# Substitutions in a minibinder against a cytochrome P460 family protein

The target is a cytochrome P460 family protein from Myxococcota, possibly a single domain of it.

Target sequence: MKRLHRRSFACAVALVVAAVSAGCRDNQDPQGADALWARVSQSGYRQWTRARAYPKREPSFTLHGGSVEIFLSPALAAARDGKAPLQQFPDGAMVVKEGYSGTSDDLAIVAVMEKRAGEWYFAEYSGDGEALFSGKPKICVDCHEARKNQSDWLFTVELPR

Starting minibinder: MSEEEEIEEFLKDVKEELDSSDLPEPMKEQIKNTVKNNIAGGLFDDFEDFKEKVEDFIEKMIR

The two are predicted to dock like this:
Amino acid sequence: MKRLHRRSFACAVALVVAAVSAGCRDNQDPQGADALWARVSQSGYRQWTRARAYPKREPSFTLHGGSVEIFLSPALAAARDGKAPLQQFPDGAMVVKEGYSGTSDDLAIVAVMEKRAGEWYFAEYSGDGEALFSGKPKICVDCHEARKNQSDWLFTVELPR
Amino acid sequence: MSEEEEIEEFLKDVKEELDSSDLPEPMKEQIKNTVKNNIAGGLFDDFEDFKEKVEDFIEKMIR
């Protein structure tokens, strides 16, 4: 076995802080993002149904953190589990993703997608609720659009077929 | 096989799996870079377990 489990965690924490500070922001809708955060924070979303592939906190290897938890609003979960085929999730459907820094319990981001008038609204917050991205940020759209036809822009949540 | 060769083989395997998938290119780059950075920083206790977690994550994204 290699000596790959050294104390490198401190270096990774410093790199994560620097990356966040490097201006990765696109808060197109500051007022709407703050209003959404207030709703999300009061929703009790941690008690919601989880994505099937994420029954608990699981490792992640994208920009959403080193580990994530994924929560589905009651409307979204009901639609996923319904028997009738759907082409998209209904208005008001919401996904909340909590991203954690490395292997720690430090909440680094909260990412939200909410269906509004047939289209997804995107938002991403720091663990303290500061909006970093909101609206239709290019960084969100460029990845999620790849799943537009398969799963209505969602990677880890399936449409009933 | 040396530790460096094992890492290089794994990175090659990850690249080949991603390149054969229909994942968006920005996501492929994020995964490749994140895996490399975790290895360079030693951000795991067990390399075999780390490899399993990476493969499991990619499978979830492809599904």
């Amino acid at each position: 076995m290699k000596r790959l489990h050294r104390r490198s965690f401190a270096c990774a924490v410093a790199l994560v802080v620097a990356a966040v500070s490097a201006g990765c922001r696109d808060n197109q809708d500051p007022q709407g993002a703050d209003a959404l955060w207030a709703r999300v924070s009061q929703s009790g979303y941690r008690q919601w149904t989880r994505a099937r592939a994420y029954p608990k906190r699981e490792p992640s290897f994208t920009l959403h953190g080193g580990s994530v938890e994924i929560f589905l609003s009651p409307a979204l979960a009901a639609a996923r589990d319904g028997k009738a085929p759907l082409q998209q999730f209904p208005d008001g459907a919401m996904v909340v993703k909590e991203g954690y820094s490395g292997t720690s319990d430090d909440l680094a981001i909260v990412a939200v997608m909410e269906k509004r008038a047939g289209e997804w609204y995107f938002a991403e917050y720091s663990g303290d609720g500061e909006a970093l991205f909101s609206g239709k940020p290019k960084i969100c759209v460029d990845c999620h659009e790849a799943r537009k036809n398969q799963s209505d822009w969602l990677f880890t949540v399936e449409l009933p077929r | 096989m040396s530790e460096e060769e094992e890492i290089e083989e794994f990175l090659k395997d990850v690249k080949e799996e991603l390149d054969s998938s229909d994942l968006p290119e920005p996501m492929k780059e994020q995964i490749k870079n994140t895996v490399k950075n975790n290895i360079a920083g030693g951000l795991f206790d067990d390399f075999e377990d780390f490899k399993e977690k990476v493969e499991d994550f990619i499978e979830k994204m492809i599904r």

All structures and binding effects here are computed, so however plausible, they remain unmeasured predictions.

## E3W/P24V/G41Y

Is it true that E3W/P24V/G41Y would leave binding unaffected?

Prediction: No, binding would drop sharply.

The variant has no reliable bound structure. Of these binder residues, only P24 makes steady contact beforehand, resting against target C143, A146 and F155. Valine may unsettle the loop that proline stiffens, though the new aromatics could also be responsible. The starting design remains the running best, which changes only when a variant beats it.

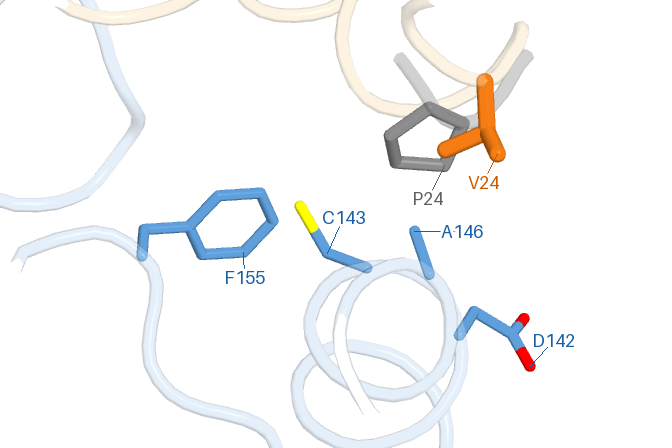
P24V beside target C143, A146 and F155, with the old side chain gray, the new one orange and target residues blue. The close-ups each come from a single predicted structure, whose polar contacts are dashed; some don't hold up in repeat predictions, and the text doesn't count them.

## E3M/G42K/K60W

Would E3M/G42K/K60W be considered an affinity-maturing change?

Prediction: No, it erodes affinity severely.

Binder K60 lies along target A53 and Y54, hydrogen bonds to that alanine's backbone and forms a salt bridge with target E58. Tryptophan cannot supply the charge, which may explain why no credible complex emerges. Binder E3 and G42 have no lasting contacts to lose.

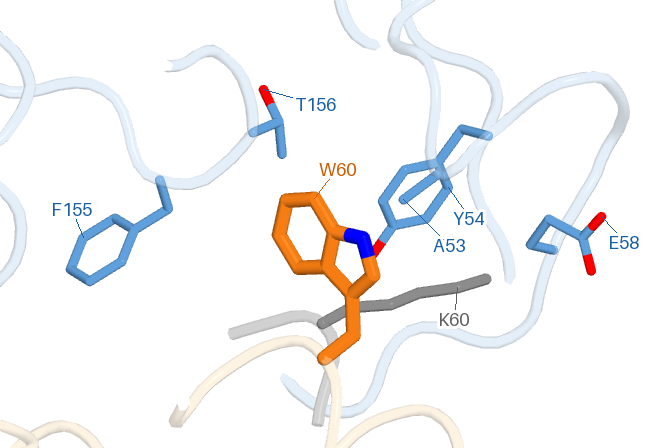
K60W near target A53, Y54 and E58.

## E3W/F47I/F50V

What happens to binding when the binder carries E3W/F47I/F50V?

Prediction: Binding probably deteriorates badly.

The binder's placement becomes uncertain. Its F50, in the third helix, presses against target F61, and valine may be too short to reach. Binder E3 and F47 are off the interface, but shrinking two phenylalanines together could also loosen the fold.

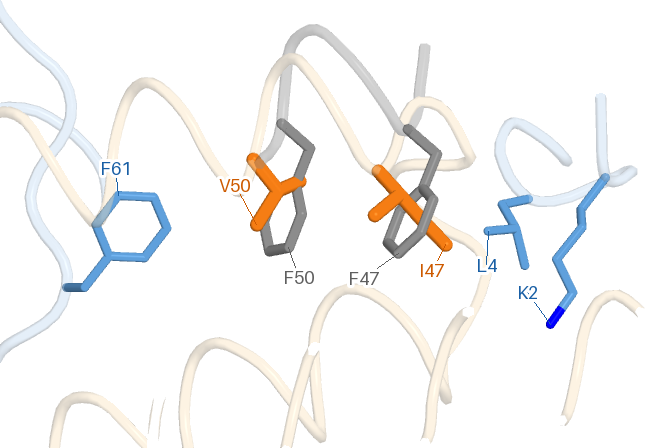
F50V and F47I overlaid on the earlier pose, with target K2, L4 and F61.

## E4D/N38I/L43R

Would E4D/N38I/L43R leave binding unaffected?

Prediction: No, binding would fall steeply.

No dependable binding mode is found, and the old contacts do little to explain why. Binder N38, in the second helix, only grazes target F61, while binder E4 and L43 make no steady contact.

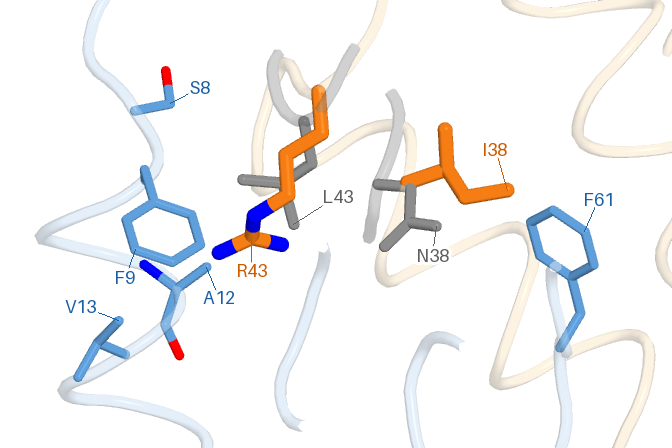
L43R and N38I overlaid on the earlier pose, with target F9, A12 and F61.

## T34S/N38Y/F57H

Does T34S/N38Y/F57H count as affinity maturation?

Prediction: No, it costs a great deal of affinity.

All these binder positions border target F61: T34 leans on it, N38 brushes it, and F57 covers it along with target S60 and T62. A more polar histidine and a bulky tyrosine may together disturb this patch. The modelled complex is too uncertain to tell.

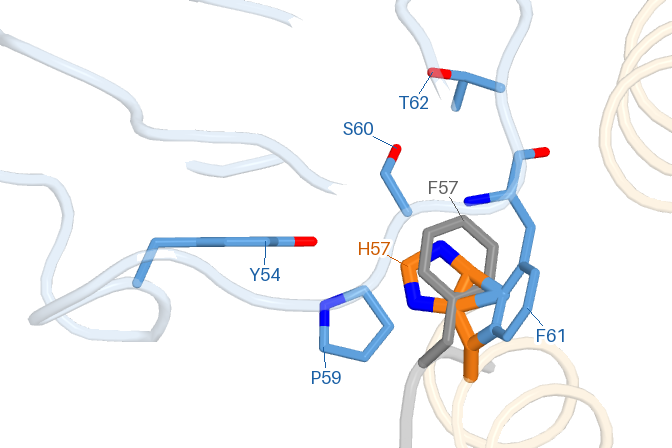
F57H against target S60, F61 and T62.

## E4I/I31A/T34V

How does binding respond to E4I/I31A/T34V?

Prediction: Binding probably weakens greatly.

The variant finds no convincing seat. In the binder's second helix, T34 contacts target F61, and I31 skims target F61 and T62, while binder E4 is uninvolved. Alanine may leave a cavity, and valine removes a hydroxyl, but their effects cannot be separated.

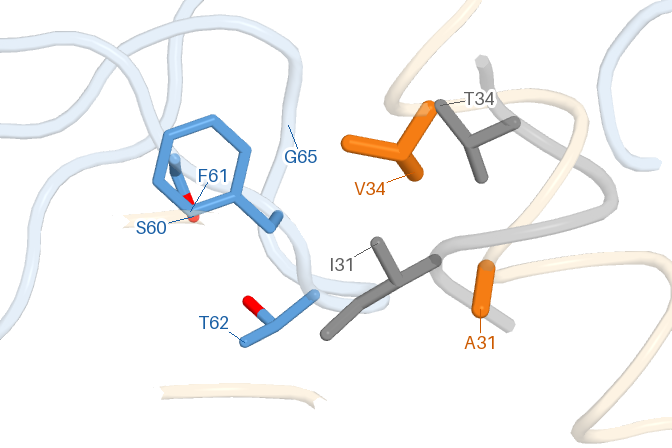
T34V and I31A near target F61 and T62.

## E4F/L43S/K53R

Is it true that binding would be unchanged by E4F/L43S/K53R?

Prediction: No, binding would drop.

Arginine at binder position 53 keeps the lysine's charge and its contacts with target P59 and F61. Binder positions 4 and 43 stay clear of the target, so the contacts leave this loss unexplained.

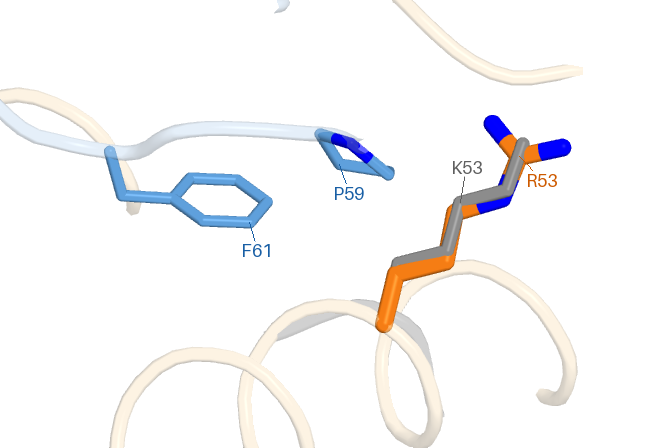
K53R beside target P59 and F61.

## D22R/Q30R/V54N

Would D22R/Q30R/V54N mature affinity?

Prediction: No, it erodes affinity heavily.

Each substitution alters a working contact, and no trustworthy complex results. Binder D22 pairs with target R147, so arginine would turn attraction into repulsion. Binder Q30 hydrogen bonds to the backbone of target L63, a fit the longer arginine may miss. Binder V54 offers target F61 a nonpolar surface that asparagine lacks.

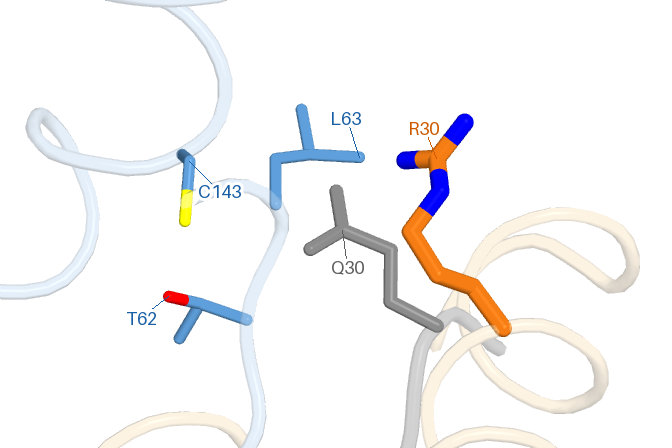
Q30R near target T62, L63 and C143.

## I31M/K60F/I62F

What happens to binding with I31M/K60F/I62F?

Prediction: Binding probably suffers a large loss.

The docking is again unresolved. Like tryptophan, phenylalanine at binder position 60 gives up the salt bridge to target E58, suggesting that an aromatic ring is a poor replacement. Binder I31 and I62 have only marginal contacts, with target F61 and T62 and with target R147, respectively.

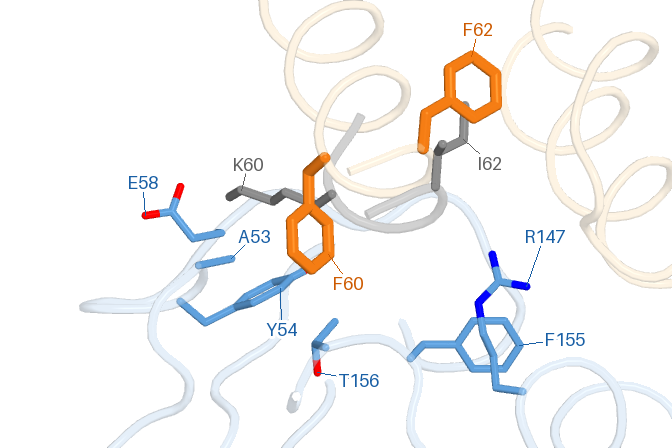
K60F and I62F overlaid on the earlier pose, with target Y54, E58 and R147.

## T34S/G41K/R63Q

Would T34S/G41K/R63Q leave binding unaffected?

Prediction: No, binding would rise.

Serine at binder position 34 still meets target F61, so threonine's methyl group appears dispensable. Binder K41 makes no steady contact, and binder Q63 loses the arginine's faint touch on target A53. The contacts do not explain the gain, though it suggests that T34S was not the main problem in T34S/N38Y/F57H. This variant becomes the running best.

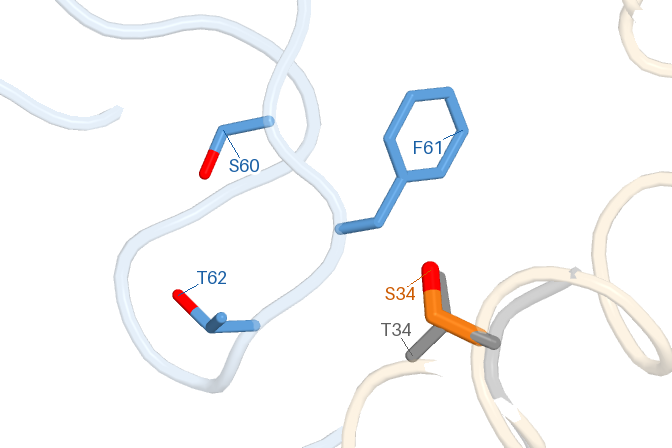
T34S next to target S60, F61 and T62.

## N38Q/L43K/K60E

Would N38Q/L43K/K60E be considered affinity-maturing?

Prediction: No, affinity falls a long way.

Glutamate at binder position 60 keeps contact with target A53 but loses the hydrogen bond, the contact with target Y54 and the salt bridge to target E58, which it probably repels. The binder shifts, and its D22 parts from target R147. Binder Q38 and V35 now lie against target F61, and binder K43 skims target S101 to T103, apparently without compensating.

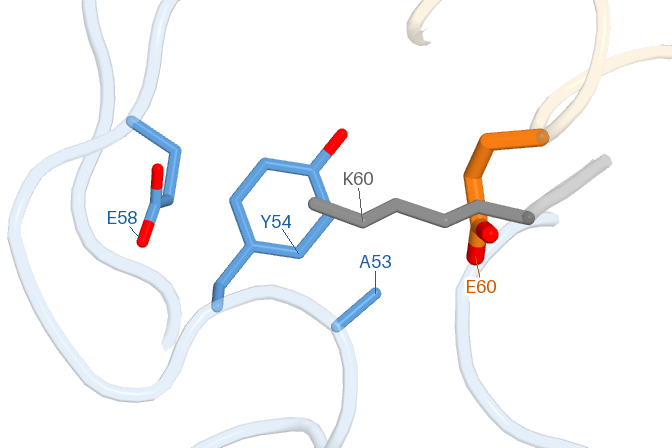
K60E facing target A53, Y54 and E58.

## D19E/D45E/K53A

What happens to binding when the binder carries D19E/D45E/K53A?

Prediction: Binding probably improves.

In the running best, binder K53 contacts only target P59, whereas alanine reaches target F61 as well. A compact, helix-friendly side chain may let the two surfaces sit closer. Binder E45 newly brushes target L4, H5 and R7, and binder E19 stays out of contact. The credit cannot be divided, and all three substitutions carry forward.

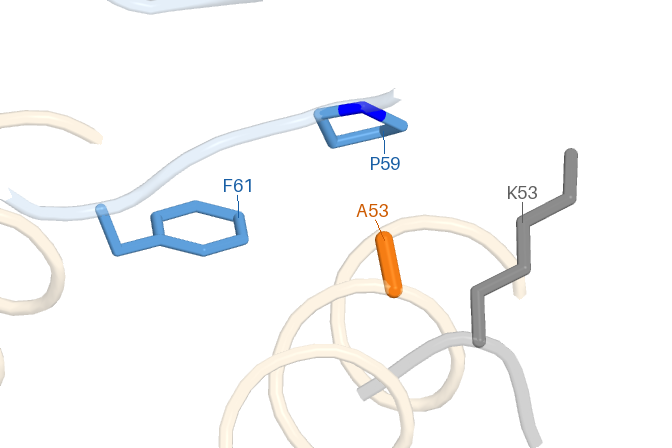
K53A beside target P59 and F61.

## F47R/F57H/M61F

Is it true that F47R/F57H/M61F would make no difference to binding?

Prediction: No, binding would drop sharply.

No clear bound arrangement survives. Binder F57 gives up its hydrophobic ring over target S60 to T62, and a bulkier residue at binder position 61 might displace the backbone hydrogen bond to target R147. Binder F47 only grazes target L4, but a charge there could disturb the fold.

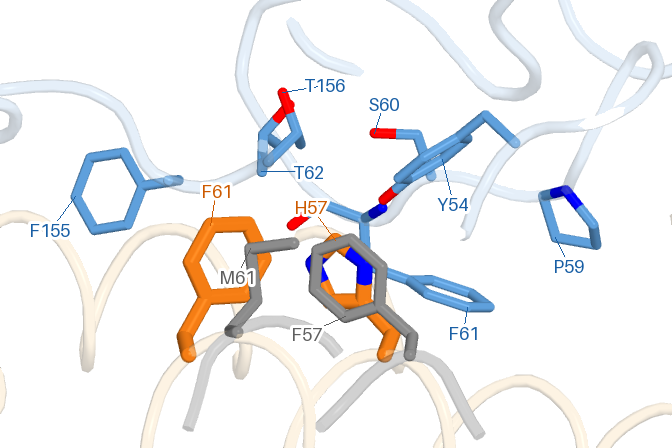
F57H and M61F with target S60, F61, T62 and F155.

## L43I/F44Y/F50L

Is L43I/F44Y/F50L an affinity-maturing change?

Prediction: Yes, it matures affinity.

The binder repositions. Its residue 43 moves from target F9 and A12 to target G102, and residue 44, which had only a glancing contact with target F9, now lays a tyrosine against target F61 and T103. Binder L50 retains the contact with target F61. Binder K60 recovers its salt bridge to target E58, while binder I62 loses a backbone hydrogen bond to target R147. Fuller enclosure of target F61 plausibly helps, and the trio joins the running best.

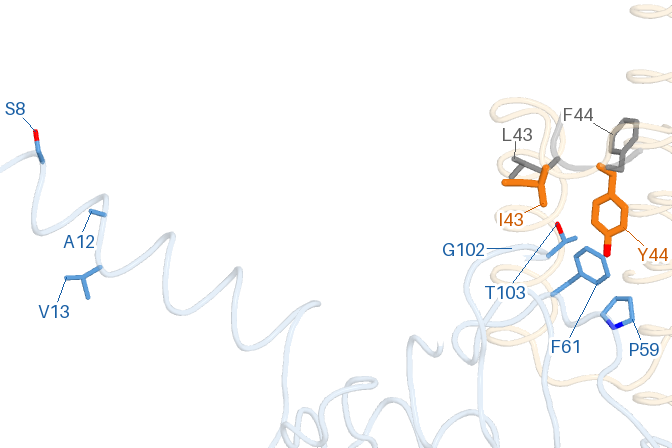
F44Y and L43I near target F61, G102 and T103.

## S20A/A53D/F57H

How does binding respond to S20A/A53D/F57H?

Prediction: Binding probably deteriorates.

Histidine at binder position 57 stays against target S60 and F61 and hydrogen bonds to the latter's backbone, but loses target T62. Binder D53 keeps the alanine's contacts, placing a charge beside nonpolar target P59 and F61, which is probably costly. Binder A20 makes no contact. Elsewhere, binder I31 gains a backbone hydrogen bond with target F61, while binder I43 and Y44 let go of target G102 and T103.

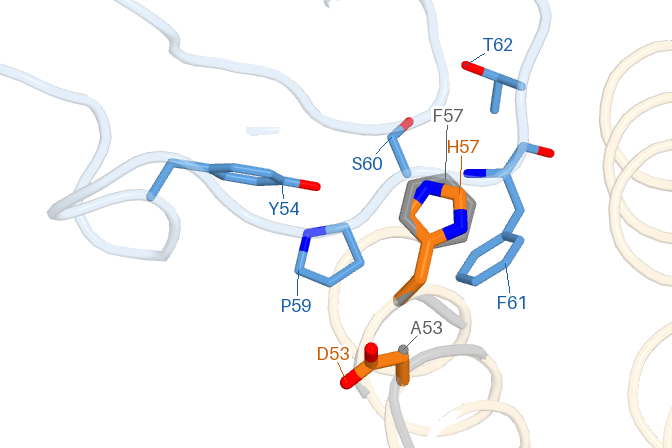
F57H and A53D near target P59, S60, F61 and T62.

## P24I/P26R/M27V

Would P24I/P26R/M27V leave binding unaffected?

Prediction: No, binding would fall steeply.

This rewrites the start of the binder's second helix and the loop before it, leaving no reliable complex. Binder P24 and M27 share target C143 and F155, and binder P26 rests on target D142. Arginine might pair with that aspartate, but losing both rigid prolines and the methionine's reach probably matters more.

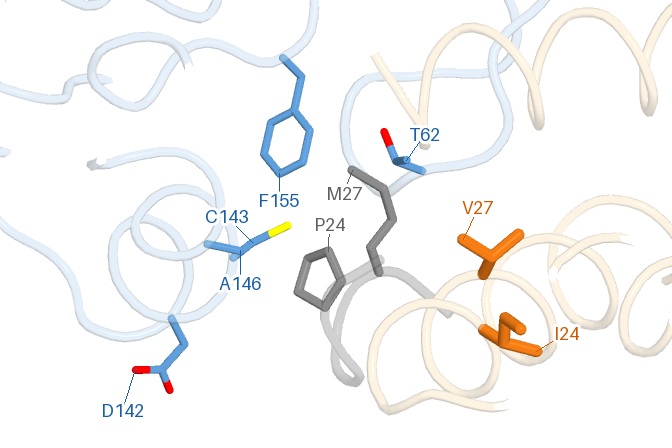
P24I and M27V overlaid on the earlier pose, with target C143, A146 and F155.

## M27T/Y44E/F57L

Would M27T/Y44E/F57L count as affinity maturation?

Prediction: No, it erodes affinity severely.

The binder cannot be placed with confidence. Its Y44 and F57 both flank target F61, so the variant removes their rings and brings a charge to that hydrophobic patch. Threonine is also shorter and more polar than binder M27, and may not reach target C143 and F155.

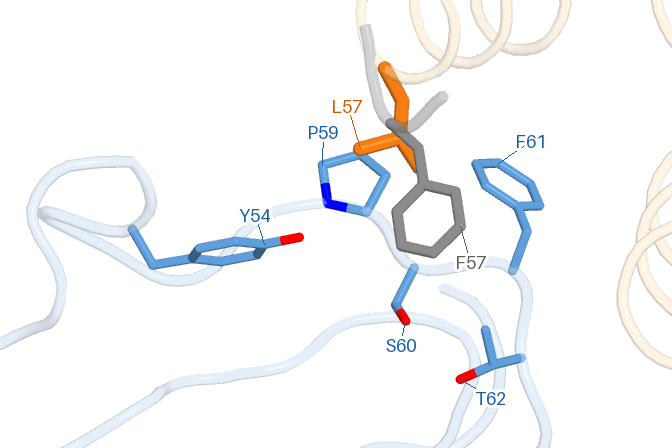
F57L overlaid on the earlier pose, with target S60, F61 and T62.

## D22I/L23M/F57A

What happens to binding with D22I/L23M/F57A?

Prediction: Binding probably weakens greatly.

No settled binding mode appears. Isoleucine cannot keep binder D22's salt bridge to target R147, which binder L23 only brushes. Alanine removes the ring that binder F57 spreads over target S60 to T62. Either loss could be enough.

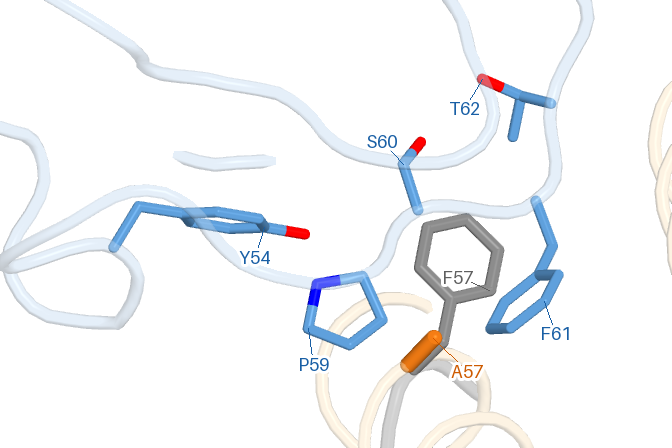
F57A opposite target S60, F61 and T62.

## I43N/A53V/F57K

Is it true that I43N/A53V/F57K would leave binding intact?

Prediction: No, binding would drop sharply.

The complex is again poorly defined. Lysine at binder position 57 would put a charge against target F61, and valine may crowd the spot where binder A53 meets target P59 and F61. Asparagine replaces the nonpolar binder I43 beside target G102.

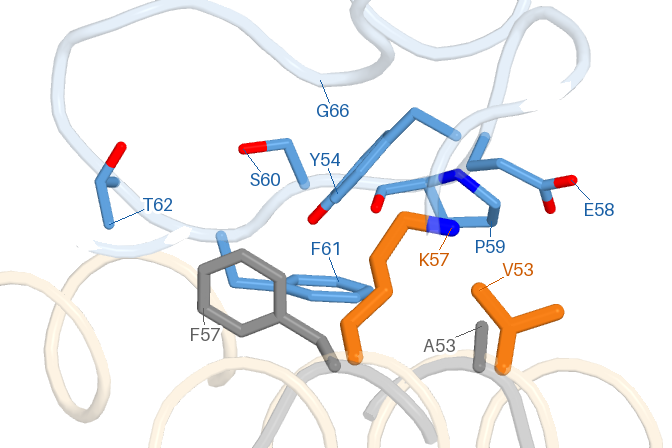
F57K and A53V overlaid on the earlier pose, with target P59, F61 and T62.

## What this target wants from a binder

The best design overall combines T34S/G41K/R63Q, D19E/D45E/K53A and L43I/F44Y/F50L. It has a confidently modelled interface and is predicted to bind far better than the start.

Final minibinder: MSEEEEIEEFLKDVKEELESSDLPEPMKEQIKNSVKNNIAKGIYEDFEDLKEAVEDFIEKMIQ

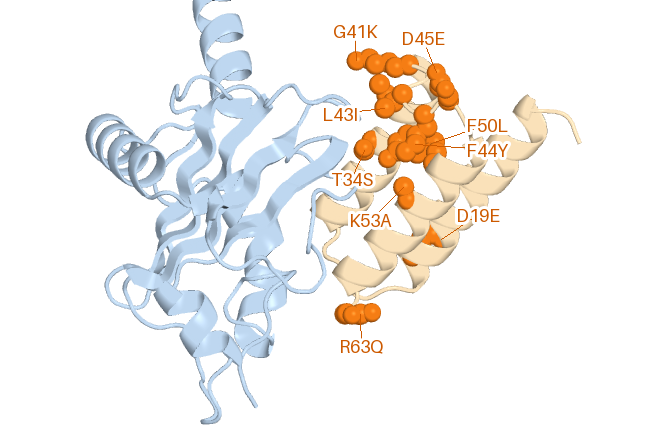
The final complex, with the target pale blue, the binder pale orange and side chains that differ from the start as orange spheres.

Above all, the predictions favor a snug, uncharged pocket around target F61. Binder I31, Y44, L50, V54 and F57 supply hydrophobic or aromatic walls, with small residues at S34 and A53 and the nonpolar I43 reaching target G102. Every variant that replaces binder F57 is predicted to bind worse.

At a second patch, the predictions favor rigid prolines at binder positions 24 and 26 and a long, nonpolar M27, which together cover target D142, C143, A146 and F155. Polar anchors complete the interface: an acid at binder D22 for target R147, a lysine at binder K60 for target E58 and the backbone of target A53, and an amide at binder Q30 for the backbone of target L63. The backbone of binder M61 also hydrogen bonds to target R147.

Because substitutions always come in groups, the role of any single one is an inference. Still, the predictions argue against removing or reversing the anchoring charges, replacing the prolines, stripping the ring from binder position 57, or adding charge beside target F61.